# Shaping a nanobody against a sulfur carrier protein

The target is a bacterial molybdopterin synthase sulfur carrier subunit.

Target sequence: MQIAVHCYGATRLHTGSDTLMLSLPEPATVADALAALASRSEAFAALLKQCAVAIGDELVRRTHPLKPGDELALLPPVAGG

Starting nanobody, numbered sequentially along the chain: EVQLVESGGGVVQPGGSLRLSCAASGSTIIGYLMAWYRQAPGKQRELVALIMPNGGAWSADSVKGRFTISRVNAKDTVYLQMNSLRPEDTALYYCYMIDIDSTSDEKYWGQGTLVTVSS

Structure prediction before any mutation:
Amino acid sequence: MQIAVHCYGATRLHTGSDTLMLSLPEPATVADALAALASRSEAFAALLKQCAVAIGDELVRRTHPLKPGDELALLPPVAGG
Amino acid sequence: EVQLVESGGGVVQPGGSLRLSCAASGSTIIGYLMAWYRQAPGKQRELVALIMPNGGAWSADSVKGRFTISRVNAKDTVYLQMNSLRPEDTALYYCYMIDIDSTSDEKYWGQGTLVTVSS
Repeated sequence: MQIAVHCYGATRLHTGSDTLMLSLPEPATVADALAALASRSEAFAALLKQCAVAIGDELVRRTHPLKPGDELALLPPVAGG
Repeated sequence: EVQLVESGGGVVQPGGSLRLSCAASGSTIIGYLMAWYRQAPGKQRELVALIMPNGGAWSADSVKGRFTISRVNAKDTVYLQMNSLRPEDTALYYCYMIDIDSTSDEKYWGQGTLVTVSS
């Protein structure tokens, strides 16, 4: 299945783009999408562990099932923590 | 039973400040992502700010620099400090709690607290 990923803040540094597409086998979860992205580098893997993920306006859990055409927003922390 | 109760809403003039509170009962907030959403009349609900279990925070561009989310785990309470309020911030503000690392669909909504910004 094809999943669009919207990269915000520091996540764009690791992907080189505001948006990218992932190909994932079905069935897949948000965790599977994050694992595919994390394989790009150790630094990105560490950042992704600190990101919230949204589909539309809904914040989702890591085990949330994905559907073809879902659009994931990567919301990195800006301050605090 | 887990419940989220918002408070601190009210009527303020433009440029004013309010502090919203969300108290959780029936569960600790430790380990949960906490968030504030808002919905203006006739508009879709939108995410305003979130705070990760470890304290890392994010806020929407529309409120960045004006709103600050915080959490006090010992009180099972999350806060939204709203400064430099504008008429377009008028909305019903909802607290949201989700376990992003759970295998179950564990998420909770509050009933909302109304914020009105008007002259």

Every structure and binding outcome here comes from prediction, not measurement.

## CDR3 and the target's loop

Is the predicted effect of S104Q on affinity positive, negative, or null? Positive, and this becomes the best design so far. Ser104 in the binder's CDR3 makes a backbone hydrogen bond to target Arg61, whereas Gln104 only grazes that residue. The contacts do not explain the gain.

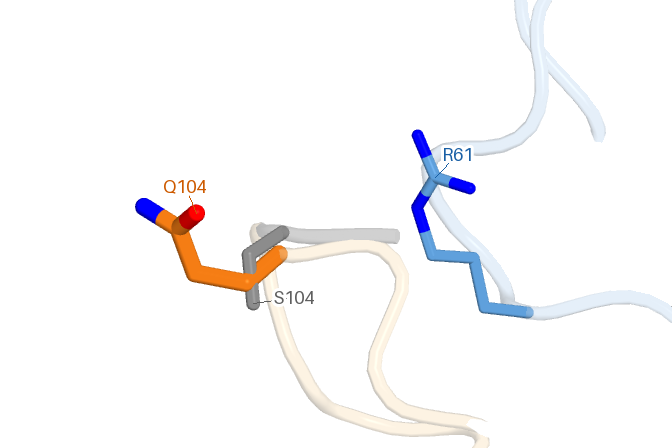
S104Q beside target Arg61, with the old side chain gray, the new one orange and the target blue. Here and below, any dashes link polar atoms that lie close in one sampled model; the description keeps to bonds found in a majority of the models.

Is modelled complex formation favoured or disfavoured by Y96A with D105A? Strongly disfavoured. In CDR3, Tyr96 rests against target Leu59 and hydrogen-bonds to its backbone, while Asp105 forms a salt bridge with target Arg61. Alanine side chains can supply neither bond, and no reliable binding arrangement emerges. Either loss could be responsible.

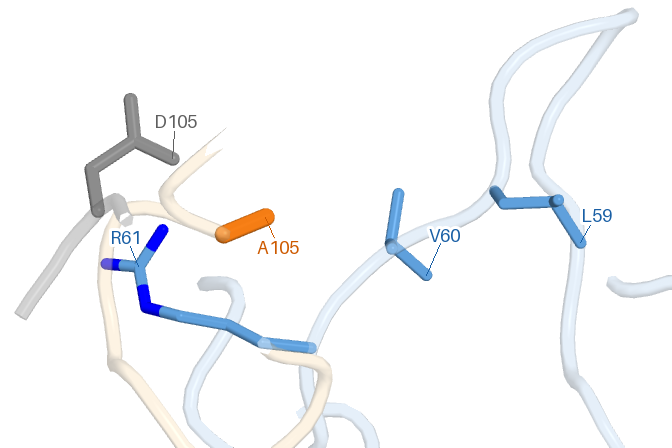
D105A near target Leu59, Val60 and Arg61, with the variant laid onto the earlier design's pose.

## The hydrophobic patch and neighbouring loop

Is the L50R variant predicted to bind less well than the best design so far? Yes, far less well. Leu50 in CDR2 lies against target Ala52, Leu59 and Leu75. With arginine there, the nanobody cannot be placed convincingly, probably because this hydrophobic patch offers nothing to compensate for burying a charge.

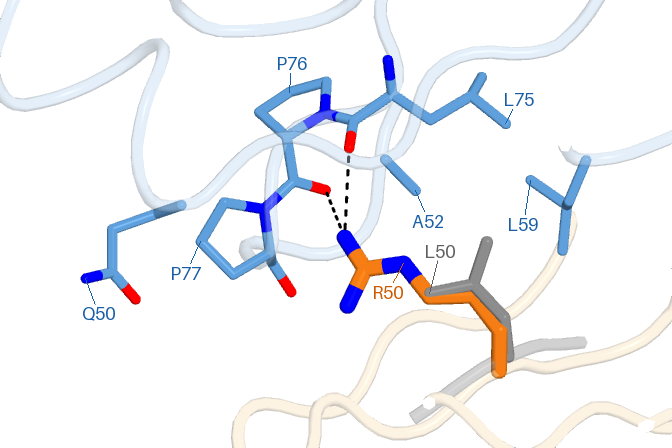
L50R with nearby target residues, including Ala52, Leu59 and Leu75.

Does S102A raise computed affinity, lower it, or leave it alone? It raises it, and the swap is kept. Serine and alanine at this CDR3 position both hydrogen-bond to target Thr63 through the backbone. The serine hydroxyl therefore seems dispensable, though the unchanged contact does not show why removing it helps.

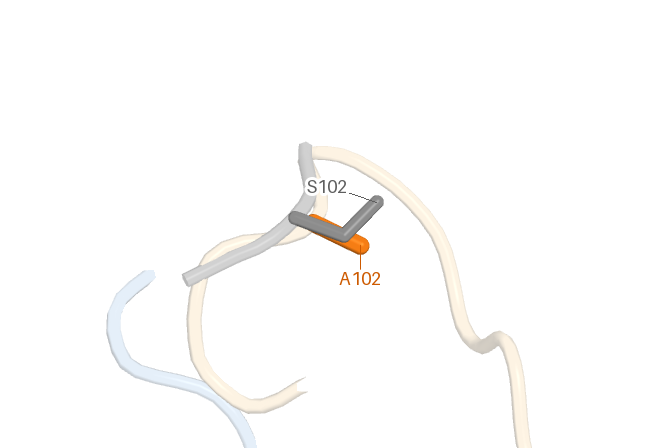
S102A, with no target residue close enough to be drawn.

Do M52I and Y96F together favour or disfavour the predicted complex? They disfavour it, and both are dropped. Met52 in CDR2 touches target Ala52, while Ile52 meets target Pro77 instead. Binder Tyr96 shows only packing against target Leu59 at this stage, and phenylalanine preserves that. The cost could come from the shifted CDR2 contact or the missing hydroxyl.

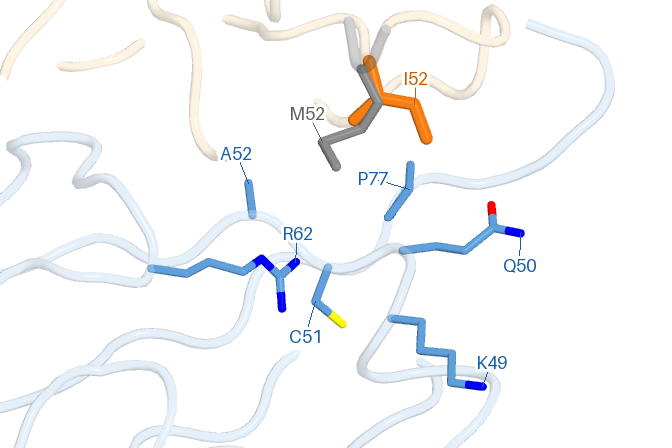
M52I with nearby target residues, including Cys51, Ala52 and Pro77.

Is the design with L50F and S59K expected to bind less well than the best so far? No, better, and both CDR2 swaps carry forward. Phe50 covers target Ala52, Leu59 and Leu75 as leucine does, while neither serine nor lysine at binder position 59 holds a lasting contact. The larger ring may fill the patch more fully, but its effect is not isolated.

The surroundings shift too. Binder Leu33 now meets target Leu59, binder Arg45 pairs with target Asp57, and binder Met52 moves from target Ala52 to Pro77. Binder Tyr96 loses its packing against target Leu59.

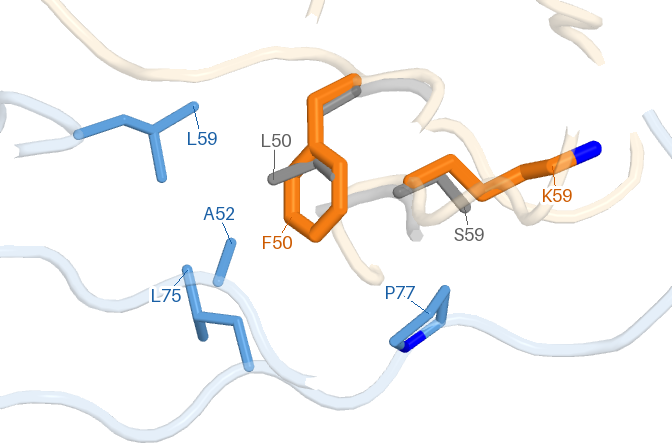
L50F and S59K with target Ala52, Leu59, Leu75 and Pro77.

## Around target Leu59, Arg62 and Leu75

Is the predicted effect of I100W with D105T positive, negative, or null? Strongly negative. Ile100 in CDR3 shares a backbone-to-backbone hydrogen bond with target Arg62, and binder Asp105 pairs with target Arg61. The variant has no dependable fit, perhaps because tryptophan crowds the loop, because threonine lacks the charge, or both.

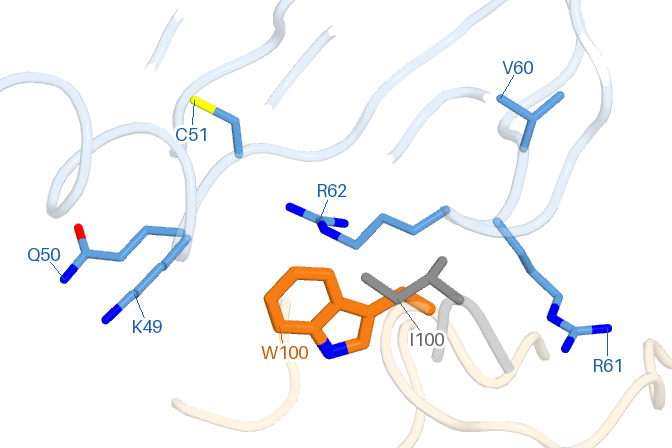
I100W with nearby target residues, including Val60, Arg61 and Arg62.

Is complex formation predicted to be favoured or disfavoured by L33I? Disfavoured. Leu33 in CDR1 sits against target Leu59, but Ile33 only brushes target Ala52 and Leu59. Binder Arg45 also loses its salt bridge to target Asp57, and new contacts from binder Leu47, Ile98 and Ile100 apparently do not compensate. Isoleucine branches closer to the backbone, which may leave it poorly shaped to reach the patch.

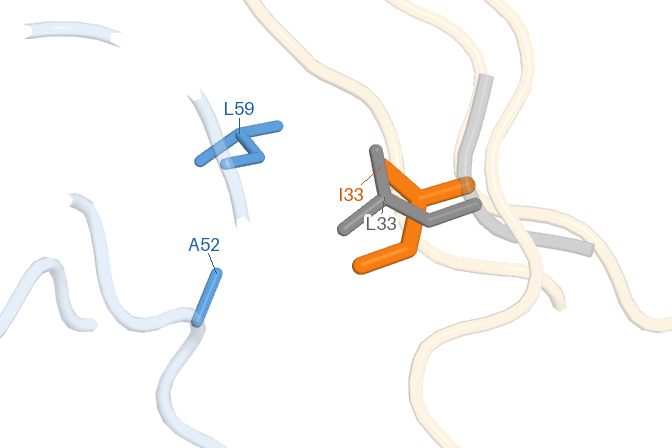
L33I beside target Ala52 and Leu59.

Does the I100D variant bind less well in the model than the best design so far? Yes, much less well. The binder's Ile100 bonds to target Arg62 through its backbone, which aspartate could do in principle, yet no credible complex results. The side chain seems to matter too, perhaps by holding CDR3 in shape or shielding that bond from water.

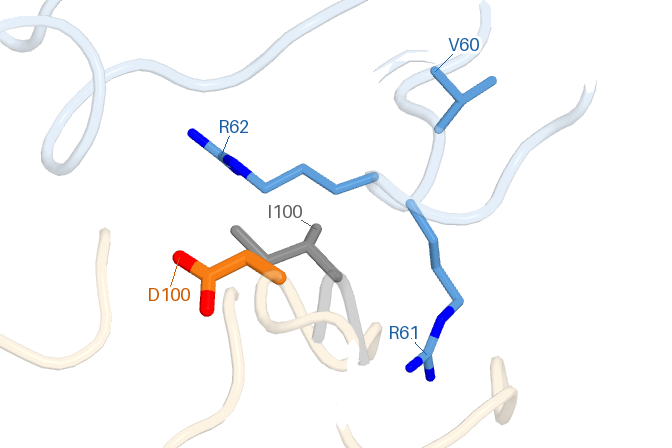
I100D beside target Val60, Arg61 and Arg62.

Do W58V and A102L move predicted affinity up, down, or nowhere? Sharply down. Trp58 in CDR2 leans on target Leu75, and binder Ala102 makes its backbone bond to target Thr63. After the swaps, the nanobody's placement is uncertain. Valine offers much less surface than tryptophan, and leucine may be too bulky for its site, but the two effects cannot be separated.

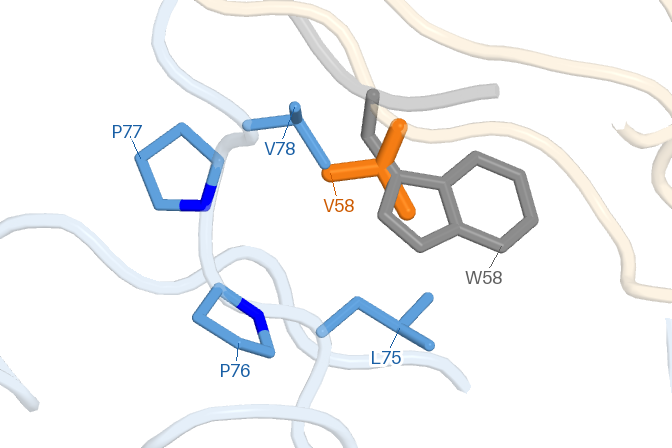
W58V beside target Leu75, Pro76, Pro77 and Val78.

Is the computed complex favoured or disfavoured by F50W with A102I? Heavily disfavoured. No trustworthy arrangement remains to show binder position 50 on target Ala52, Leu59 and Leu75, or position 102 bonded to target Thr63. Tryptophan may overfill the patch. However, this design and the previous one both enlarge binder Ala102, which could be a shared cause.

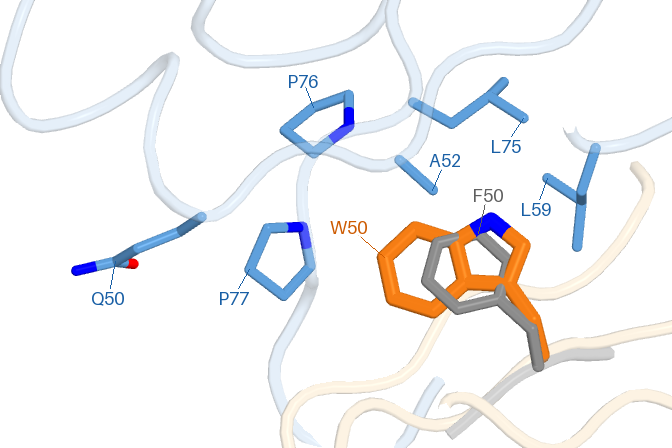
F50W with nearby target residues, including Ala52, Leu59 and Leu75.

## Along the target from Asp57 to Arg62

Is the design with D101N and K107E predicted to bind less well than the best so far? Yes, by a wide margin. In CDR3, position 101 only skims target Arg62 with either residue, whereas Lys107 has a salt bridge to target Glu58 that Glu107 cannot make. Charge repulsion is a plausible cause, although the swaps are not tested apart.

Among other shifts, binder Arg45 turns from target Asp57 to Glu58, and binder Tyr96 loses its hydrogen bond to target Leu59.

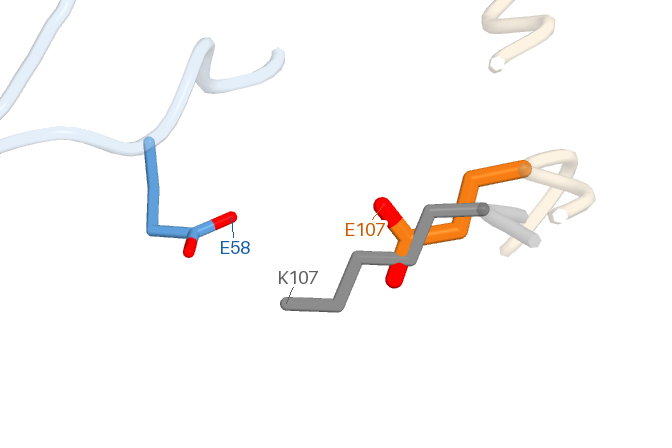
K107E beside target Glu58.

Is the modelled effect of Y96R on affinity positive, negative, or null? Very negative. Binder Tyr96 hydrogen-bonds to the backbone of target Leu59, and with arginine there is no well-defined complex. Arginine can donate hydrogen bonds too, but a flexible, charged chain is probably a poor substitute for a hydroxyl held on a rigid ring.

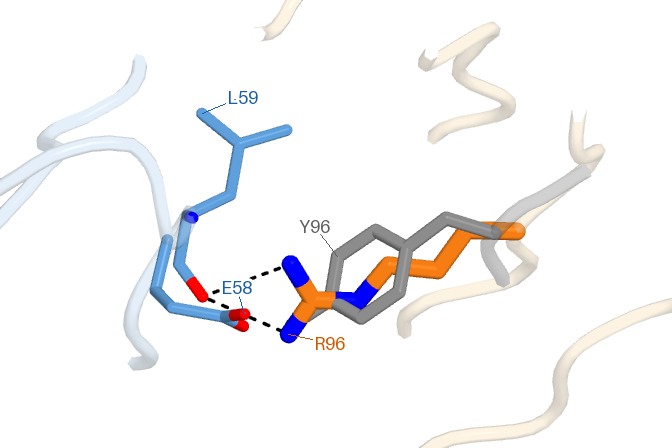
Y96R beside target Glu58 and Leu59.

Do F50V and I98N favour or disfavour predicted complex formation? They greatly disfavour it. Binder Phe50 covers target Ala52, Leu59 and Leu75, and Ile98 in CDR3 rests on target Val60. One swap shrinks a hydrophobic side chain and the other makes one polar. Either might explain why the variant finds no convincing position on the target.

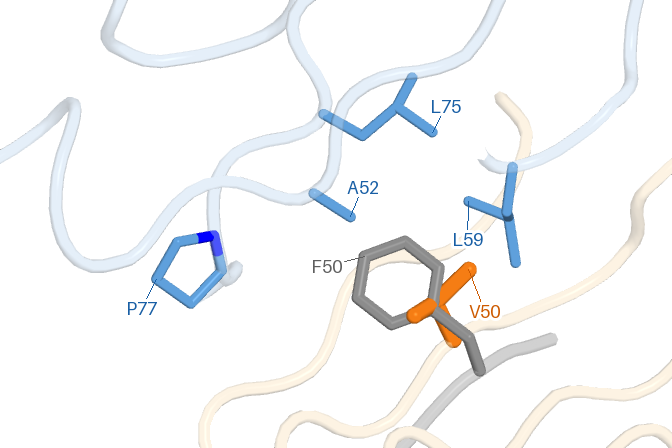
F50V with target Ala52, Leu59, Leu75 and Pro77.

Is the I100E variant expected to bind less well than the best design so far? Yes, far less well. Binder Glu100 retains isoleucine's backbone bond with target Arg62, so that contact does not account for the drop. As with aspartate, a charged group may be unwelcome in place of a hydrophobic one, even with target arginines nearby.

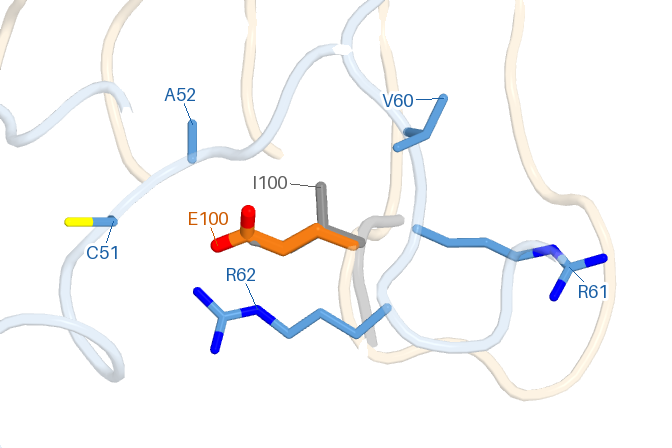
I100E with nearby target residues, including Val60, Arg61 and Arg62.

Does Y96M increase computed affinity, decrease it, or make no difference? It decreases it greatly. Binder Met96 touches target Leu59 but lacks tyrosine's bond to that residue's backbone. Binder Lys107 picks up such a bond, while binder Tyr37 loses its packing and Arg45 its salt bridge with target Asp57. Hydrophobic contact alone appears insufficient at position 96.

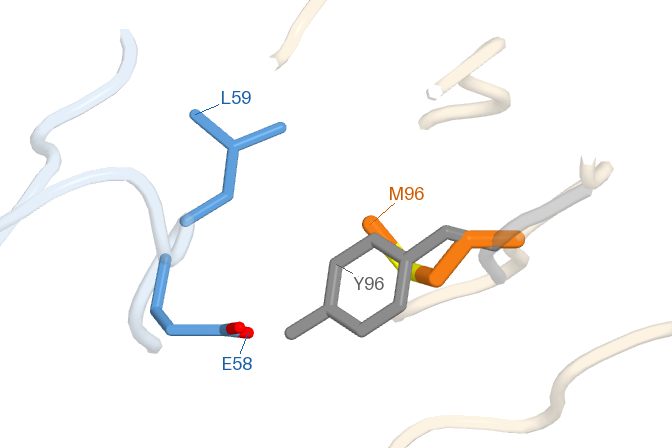
Y96M beside target Glu58 and Leu59.

Is the predicted complex favoured or disfavoured by Y96L? Strongly disfavoured. Binder Leu96 likewise trades the hydrogen bond for packing against target Leu59, and binder Asp105 loses its salt bridge with target Arg61. Together with methionine, this suggests that tyrosine both bonds to the target loop and helps keep neighbouring contacts aligned.

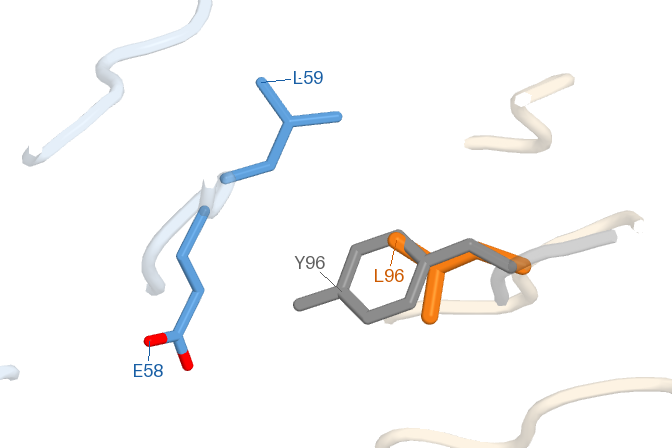
Y96L beside target Glu58 and Leu59.

Is the D101Y variant predicted to bind less well than the best design so far? No, better, and the swap is kept. Asp101 in CDR3 has only glancing contact with target Arg62, and Tyr101 lightly touches target Lys49 and Arg62. Such faint contacts leave the improvement unexplained.

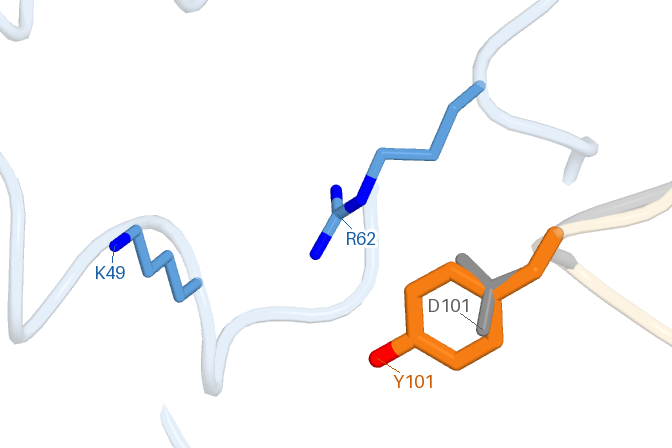
D101Y beside target Lys49 and Arg62.

Is the expected effect of I100N on affinity positive, negative, or null? Strongly negative. Binder Ile100 makes its backbone bond with target Arg62, while the asparagine variant cannot be placed reliably. Asparagine is neutral, so charge alone cannot explain the losses at this position. A need for isoleucine's hydrophobic, branched shape would fit all the variants.

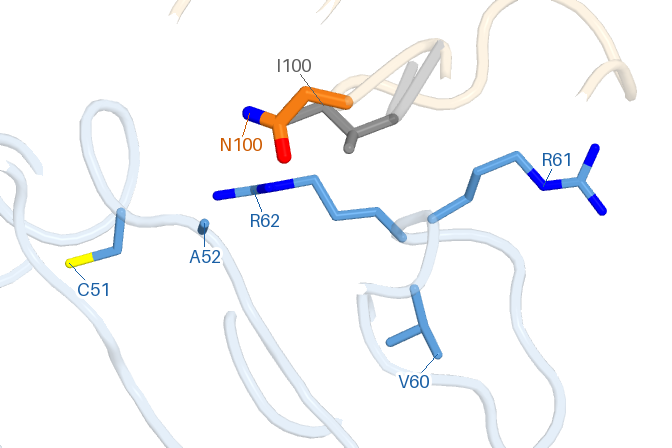
I100N with nearby target residues, including Val60, Arg61 and Arg62.

## The whole interface

The best design overall carries L50F, S59K, D101Y, S102A and S104Q, and is predicted to bind far better than the starting nanobody.

Final sequence: EVQLVESGGGVVQPGGSLRLSCAASGSTIIGYLMAWYRQAPGKQRELVAFIMPNGGAWKADSVKGRFTISRVNAKDTVYLQMNSLRPEDTALYYCYMIDIYATQDEKYWGQGTLVTVSS

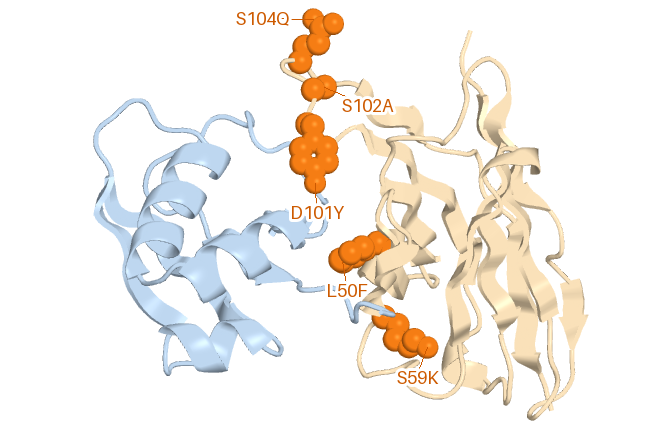
The final complex, with the target pale blue, the binder pale orange and the side chains that differ from the start as orange spheres.

The predictions favour hydrophobic cover for target Ala52, Leu59, Val60, Leu75 and Pro77, supplied by binder Leu33, Leu47, Phe50, Met52, Trp58 and Ile98. They also favour hydrogen bonds to the target's backbone, from the side chains of binder Tyr37 and Tyr96 and the backbones of Ala57 and Ile100. Complementary charges complete the interface: binder Arg45 and Lys107 face the acidic pair of target Asp57 and Glu58, and binder Asp105 faces target Arg61. In CDR3, Tyr101, Ala102 and Gln104 each improve predicted binding, for reasons the contacts leave open.

The clearest things to avoid in the binder are replacing Tyr96, making position 100 polar or acidic, putting arginine at 50 and exchanging Leu33 for isoleucine. Paired swaps also caution, less certainly, against enlarging Ala102, shrinking Phe50 or Trp58, making Ile98 polar, and removing or reversing the charges at 105 and 107.